# Fitting a minibinder to an Aureimonas lysozyme inhibitor domain

A tyrosine on one of the target's strands marks this site, with the second helix of a 63-residue minibinder lying against it and glycine-rich target loops nearby. The target is a C-type lysozyme inhibitor domain-containing protein from Aureimonas. All structures and binding outcomes here are computed, not measured.

Target: MYRLFAAAILLAPVAASAAPVELDLPGQVQRTSVAYSCSDGVDRTADYINVGENSLAVVDIDGAPIVFVNVMSGSGARYAARQYVWWSKGDSVTLSDEMKTDDAPVTCTQKKA

Starting binder: DVEELYNKLGAAGQQQLRNIIQRYKNGKPLDADALAALFKDFIDFDDDFEDFIYKIIRYVEAA

The predicted pose of the binder on its target:
């Protein structure tokens, strides 16, 4: 009585990790991560990244990290990505969609670390 | 009080302040308009702006 041992080749799925995009930008990197509590009930994290001439904020919008660029402002620190504006004044930030005039901006407050 | 004003910026404003100072130390002109925008809601810029700028730069460099 012979038992056939089928050698099952376990093809472990290679977890395709999303490789980070590298930007070849000159300068020292300054990076900080800040948590916010927002008026729409969504907690958000903003990753603020400085490198040389560049100032960025990475914020989740609808479940995807979106890169915002610092732009000119008369007050506070203003970051834009397409129609979205992430605008910081003190420990408060507003997130607005400039294509949706009927929606109130989301107001966020910096969480204590 | 420089420390109090720095803390009022929040983390986003502090990050922008670091960027302005780093660009200045790398040979770019000091962006006085961006500095004024950061502190607009906290200080009156009539007569203390230049003294405040030197103080805040020294504070950030020491931190």
């Amino acid at each position: 009585m012979y038992r056939l041992f089928a050698a099952a080749i376990l093809l472990a799925p290679v977890a395709a990790s999303a490789a980070p995009v590298e930007l070849d930008l000159p300068g020292q990197v300054q990076r900080t991560s800040v948590a916010y509590s927002c008026s729409d009930g969504v907690d958000r994290t903003a990753d603020y990244i400085n490198v040389g001439e560049n100032s960025l904020a990475v914020v989740d919008i609808d479940g995807a990290p979106i890169v915002f660029v610092n732009v000119m402002s008369g007050s506070g620190a203003r970051y834009a990505a397409r129609q979205y504006v992430w605008w910081s004044k003190g420990d408060s930030v507003t997130l607005s969609d400039e294509m949706k005039t009927d929606d109130a901006p989301v107001t966020c407050t910096q969480k204590k670390a | 009080d420089v420390e109090e004003l720095y803390n009022k910026l929040g983390a986003a404003g502090q990050q922008q302040l670091r960027n302005i100072i780093q660009r200045y130390k790398n040979g770019k002109p000091l962006d006085a308009d961006a500095l004024a925008a950061l502190f607009k809601d906290f200080i009156d810029f009539d007569d203390d702006f230049e003294d405040f700028i030197y103080k805040i730069i020294r504070y950030v460099e020491a931190a």

Swaps and numbered positions always refer to the binder.

## Variant 1

The predicted outcome of Q to N at positions 15 and 16, F to L at 45 and A to Q at 63 is no real change in binding. Position 15 trades hydrogen bonds to the backbone of target Q30 and Y48 for bonds to N50 and Y79. Position 16 bonds to target N70 instead of S55 and Y79. The exchanges seem to balance, and the starting design stays.

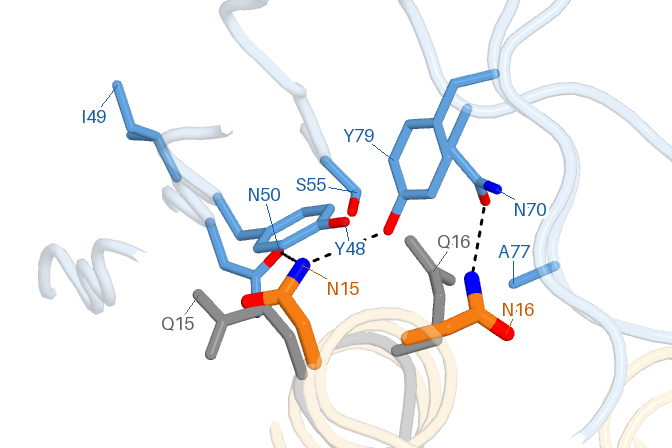
Q to N at positions 15 and 16, with old side chains gray, new ones orange, and target residues including N50, N70 and Y79 blue. In every panel, a dashed line is a polar contact in that particular model; some don't hold up in repeat predictions, and the text doesn't count them.

## Variant 2

For K to T at position 8, A to Y at 12, Q to N at 16 and A to T at 37, the computed call is far worse. No reliable pose emerges. Binder A12 had rested against target Y48, and binder A37 against target G74 and S75, so crowding at either spot is a reasonable guess.

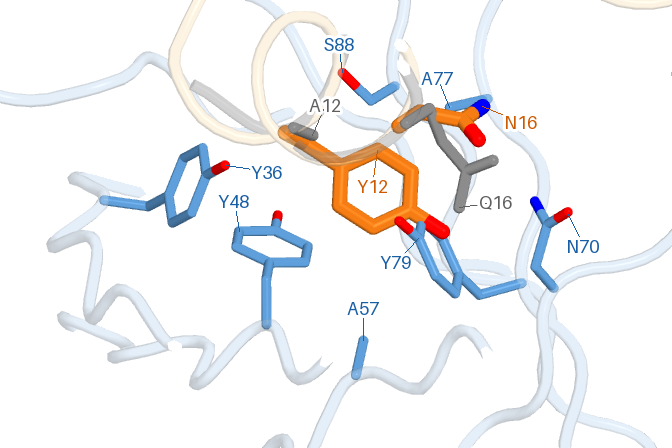
A to Y at position 12 and Q to N at 16, overlaid on the earlier pose near target Y48 and Y79.

## Variant 3

Per the model, Q to E at position 16 with L to F at 38 probably impairs recognition severely. The binder's placement becomes uncertain. Its Q16 had hydrogen-bonded to target S55 and Y79, and glutamate may bury an unpaired charge there, though the bulkier phenylalanine could share the blame.

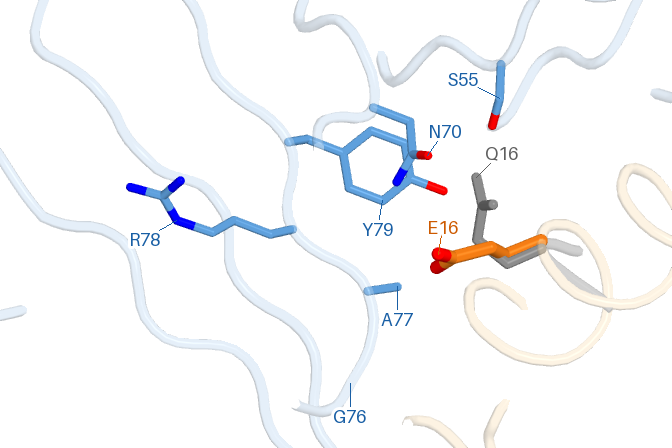
Q to E at position 16, overlaid on the earlier pose near target S55, N70 and Y79.

## Variant 4

Between the best design so far and a variant with D to S at position 1, G to E at 13 and I to S at 43, neither is predicted to bind better. Binder E13 lies against target G76 and K89 and bonds to the G90 backbone. These added contacts bring no evident benefit, and the swaps are dropped.

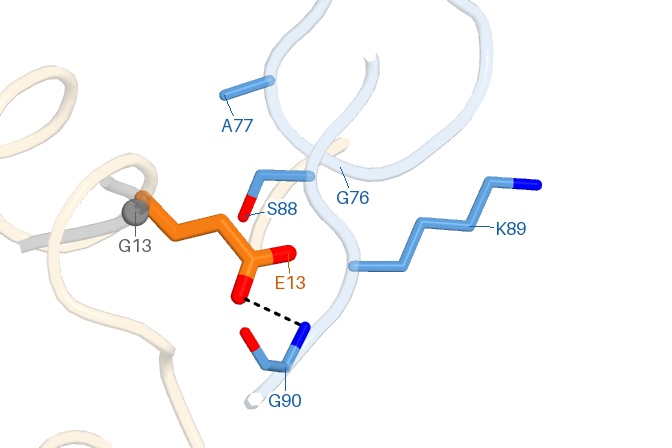
G to E at position 13, with target G76, K89 and G90.

## Variant 5

After A to L at position 12, Q to N at 16, R to L at 23 and D to Y at 41, the modelled interface is plausibly far less stable. Without a trustworthy pose, we can only suspect that leucine at 12 crowds target Y48, or that target E53 misses its arginine neighbour.

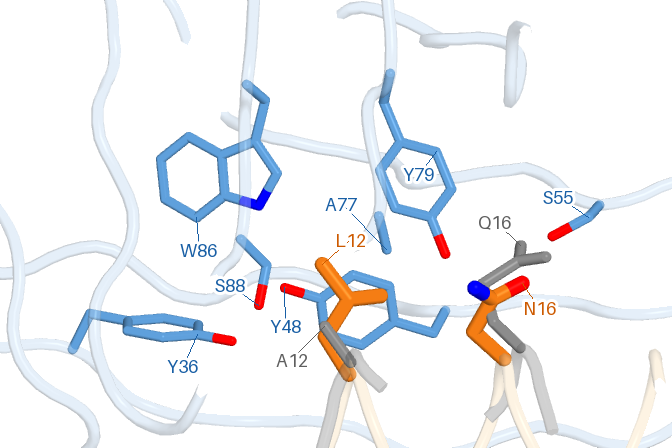
A to L at position 12 and Q to N at 16, overlaid on the earlier pose near target Y48, Y79 and W86.

## Variant 6

Built into the best design so far, K to R at position 8, L to S at 9 and N to Q at 19 loosen predicted binding. The new geometry is uncertain. Binder N19 had bonded to the backbone of target G52 and N54, and an extra methylene may overshoot them.

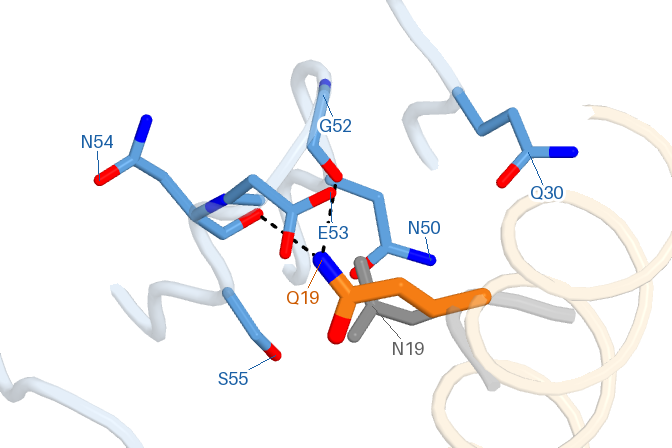
N to Q at position 19, with target N50, G52 and N54.

## Variant 7

The outcome of A to G at position 11, Q to L at 15, A to S at 37 and D to E at 41 is a predicted loss of binding. Position 11 lets go of target V34, and leucine at 15 cannot make glutamine's side-chain hydrogen bonds. New bonds from positions 37 and 41 to the loop around target S75 apparently fail to compensate.

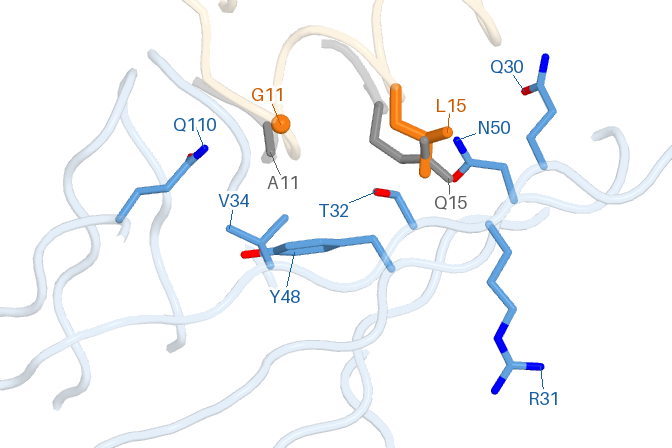
Q to L at position 15 and A to G at 11, with target V34, Y48 and N50.

## Variant 8

For K to R at position 28 and A to S at 62, the computed call is better. The lysine merely leaned on target E53, whereas arginine's broad guanidinium group forms a salt bridge with it. That is the likelier cause, since position 62 has no lasting target contact. Both swaps carry forward.

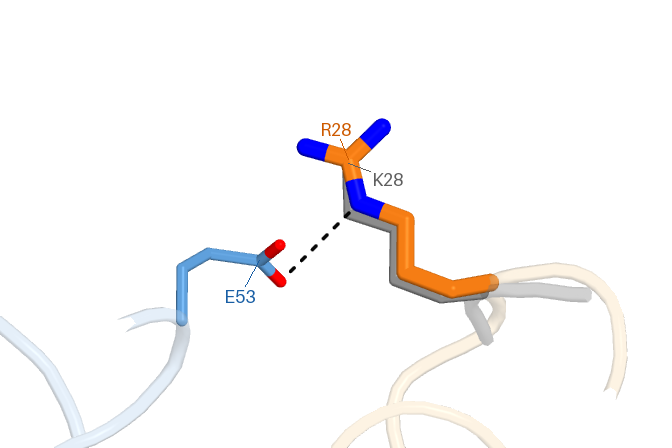
K to R at position 28, with target E53.

## Variant 9

Per the model, N to D at position 7, A to G at 12, G to E at 13 and Q to N at 15 probably enhance recognition. The backbone of binder G12 now bonds to target Y79 and S88, and that of binder G10 to target G90. Position 13 settles against target G76, A77, S88 and K89. Position 15 takes over the bonds to target S55 and Y79 from position 16, which turns to target N70.

The swaps at 13 and 15 each appeared earlier in variants that made no difference, so losing the methyl at 12 may let the helix seat closer, though nothing isolates that swap. All four are kept.

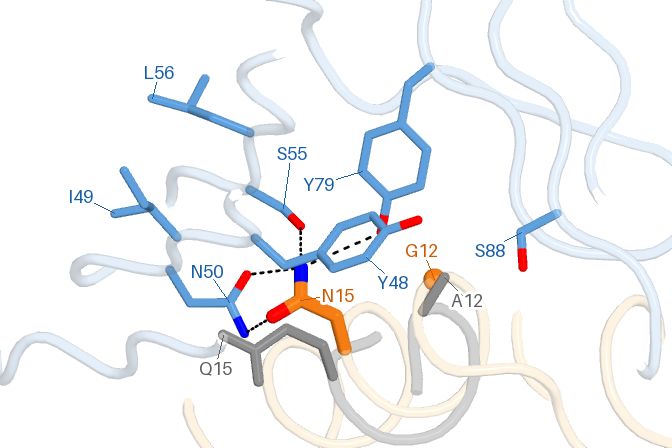
Q to N at position 15 and A to G at 12, with target Y48, S55, Y79 and S88.

## Variant 10

Against a variant with N to D at position 15, Q to A at 22, R to A at 28 and L to E at 38, the best design so far is predicted to bind far better. No dependable pose is found. Aspartate at 15 lacks the amide's hydrogen-bond donor, and alanine at 28 cannot pair with target E53; either could matter.

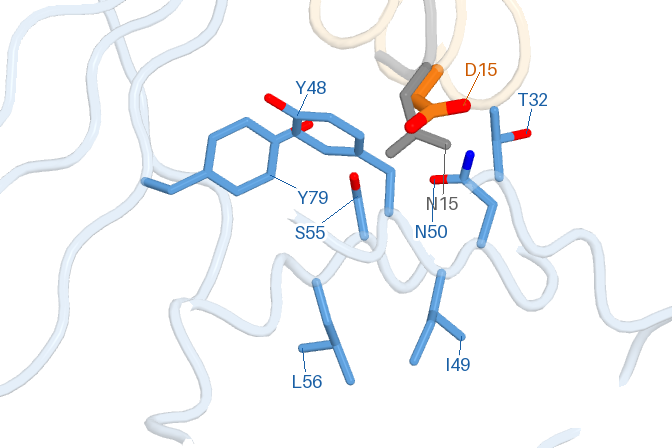
N to D at position 15, with target N50, S55 and Y79.

## Variant 11

After L to V at position 9, A to F at 11, Q to M at 22 and L to A at 38, the modelled interface is plausibly much less stable. The pose is unresolved, but binder A11 had fitted against target V34 and Y48, where a phenyl ring may lack room.

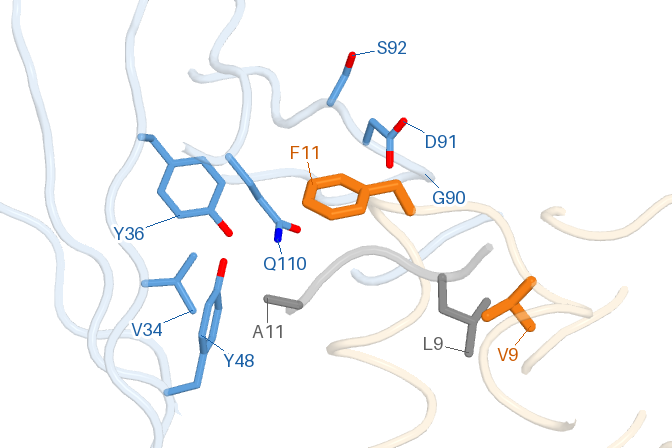
A to F at position 11 and L to V at 9, overlaid on the earlier pose near target V34, Y48 and G90.

## Variant 12

Introduced together, A to T at position 11, N to S at 15 and 19, and Q to L at 22 greatly loosen predicted binding. Threonine adds contact with target T32, but position 15 loses its bonds to target S55 and Y79, and position 19 those to target G52 and N54. Serine seems too short for either job. Position 22 also gives up its bond to the target Q28 backbone.

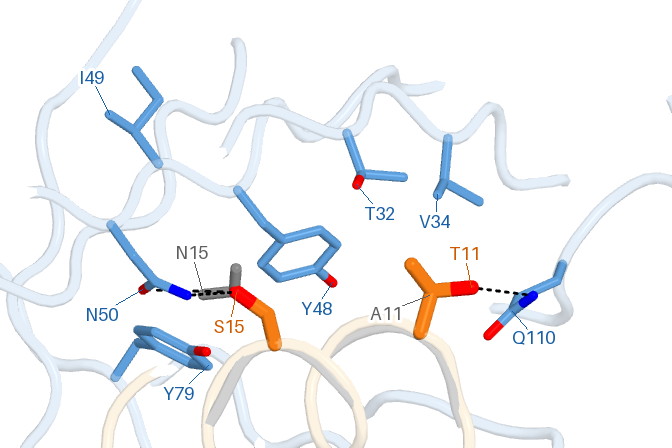
N to S at position 15 and A to T at 11, with target T32, N50 and Y79.

## Variant 13

The outcome of F to V at position 42, D to E at 51 and A to Q at 63 is a predicted gain in binding. The contacts do not explain it: none of these residues consistently touches the target, and binder D41 even loses a salt bridge to target K89. All three carry forward.

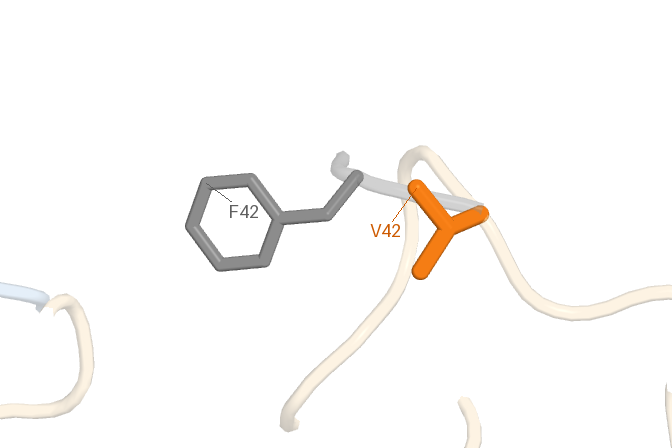
F to V at position 42, with no target residue close enough to draw.

## Variant 14

For G to W at position 12, R to T at 18, Q to Y at 22 and R to H at 23, the computed call is far worse. The binder cannot be placed reliably. Tryptophan probably cannot fit where glycine approached target Y79, and the replaced arginines had supplied a hydrogen bond to target T32 and a salt bridge to target E53.

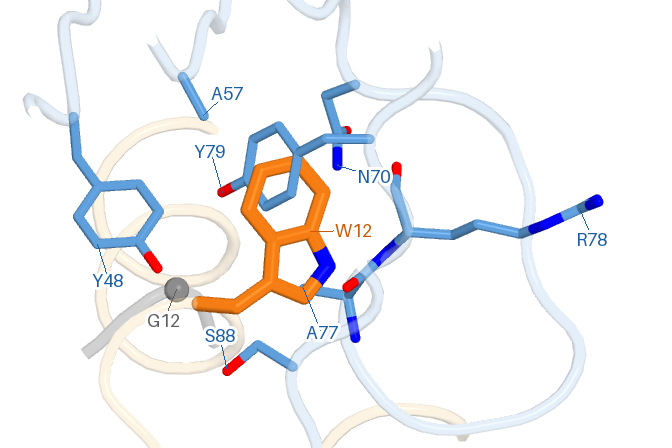
G to W at position 12, overlaid on the earlier pose near target Y48, Y79 and S88.

## Variant 15

Per the model, L to S at position 5, Q to V at 16, Q to S at 22 and Y to D at 54 probably enhance recognition. Valine gives up the hydrogen bond to target N70 but nestles against N70, A77 and Y79. With binder N15 already serving the nearby hydroxyls, a compact hydrophobe may suit this spot. Serine at 22 loses its predecessor's bonds to the target backbone, and positions 5 and 54 stay off the interface. All four are kept.

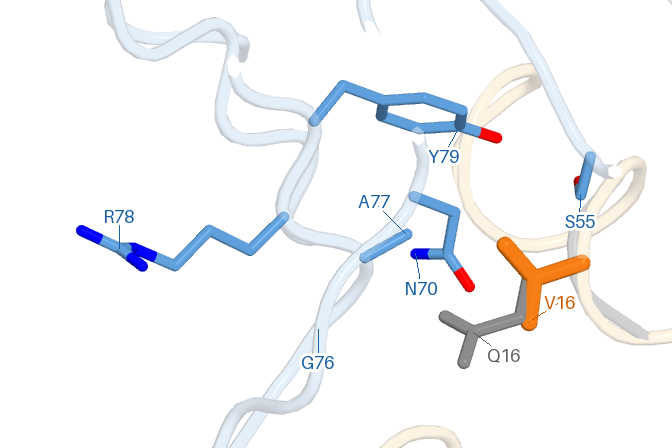
Q to V at position 16, with target N70, A77 and Y79.

## Variant 16

Against a variant with E to D at position 13 and R to G at 28, the best design so far is the better predicted binder. The shorter aspartate bonds to target S88 but no longer reaches G76, A77 or K89, while glycine forfeits the salt bridge to target E53. Both losses may contribute.

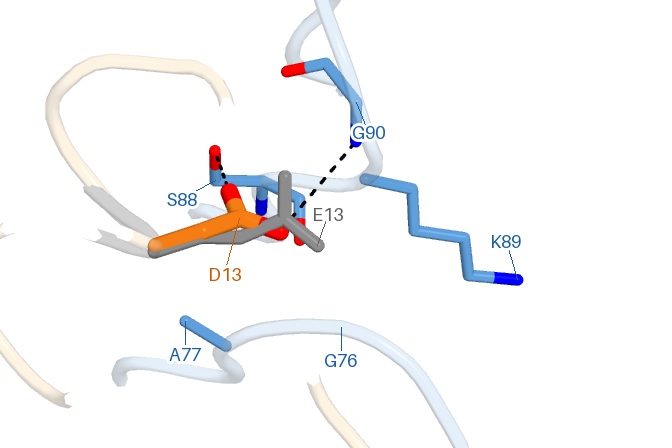
E to D at position 13, with target G76, S88 and K89.

## Variant 17

After L to A at position 9, G to D at 12, N to L at 15 and R to N at 23, the modelled interface is plausibly far less stable. No convincing pose remains. Aspartate would put bulk and charge near target Y79, and leucine cannot sustain the side-chain hydrogen bonds of binder N15.

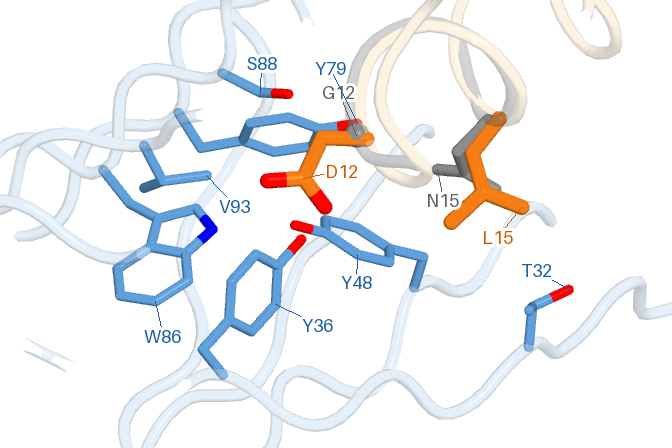
N to L at position 15 and G to D at 12, overlaid on the earlier pose near target Y48, Y79 and S88.

## What this target wants

The best design overall is variant 15, which inherits the swaps of variants 8, 9 and 13 and is predicted to bind far better than the start, with a confidently modelled interface.

Final binder: DVEESYDKLGAGEQNVLRNIISRYKNGRPLDADALAALFKDVIDFDDDFEEFIDKIIRYVESQ

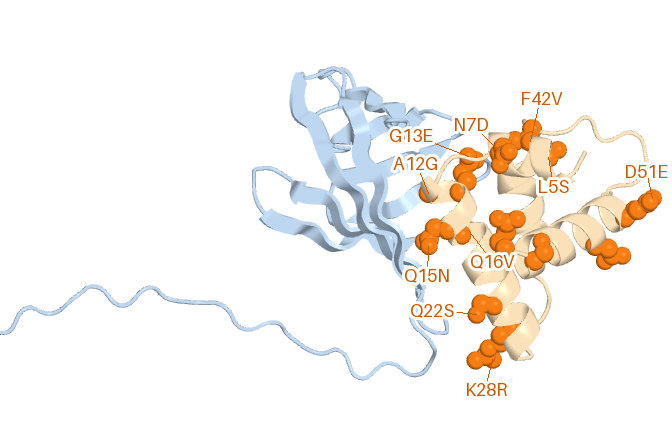
The final complex, target pale blue and binder pale orange, with side chains that differ from the start as orange spheres.

The predictions favor a second helix that begins with small residues: alanine at 11 against target V34 and Y48, and glycine at 12 with its backbone bonded to target Y79. Glutamate at 13 then reaches the target's G76 and G90 loops. Asparagine suits position 15, bonding to target N50, S55 and Y79, and position 19, bonding to the target G52 backbone. In that setting, valine fits at 16. Arginines at 18, 23 and 28 engage target T32 and E53, while alanine at 37 lies along the loop from target G74 to G76.

The predictions disfavor bulk at 11 or 12, acids at 12, 15 or 16, leucine or serine at 15, a longer or shorter side chain at 19, and removal of the arginines facing target E53. Because the swaps came in groups, each of these preferences remains an inference.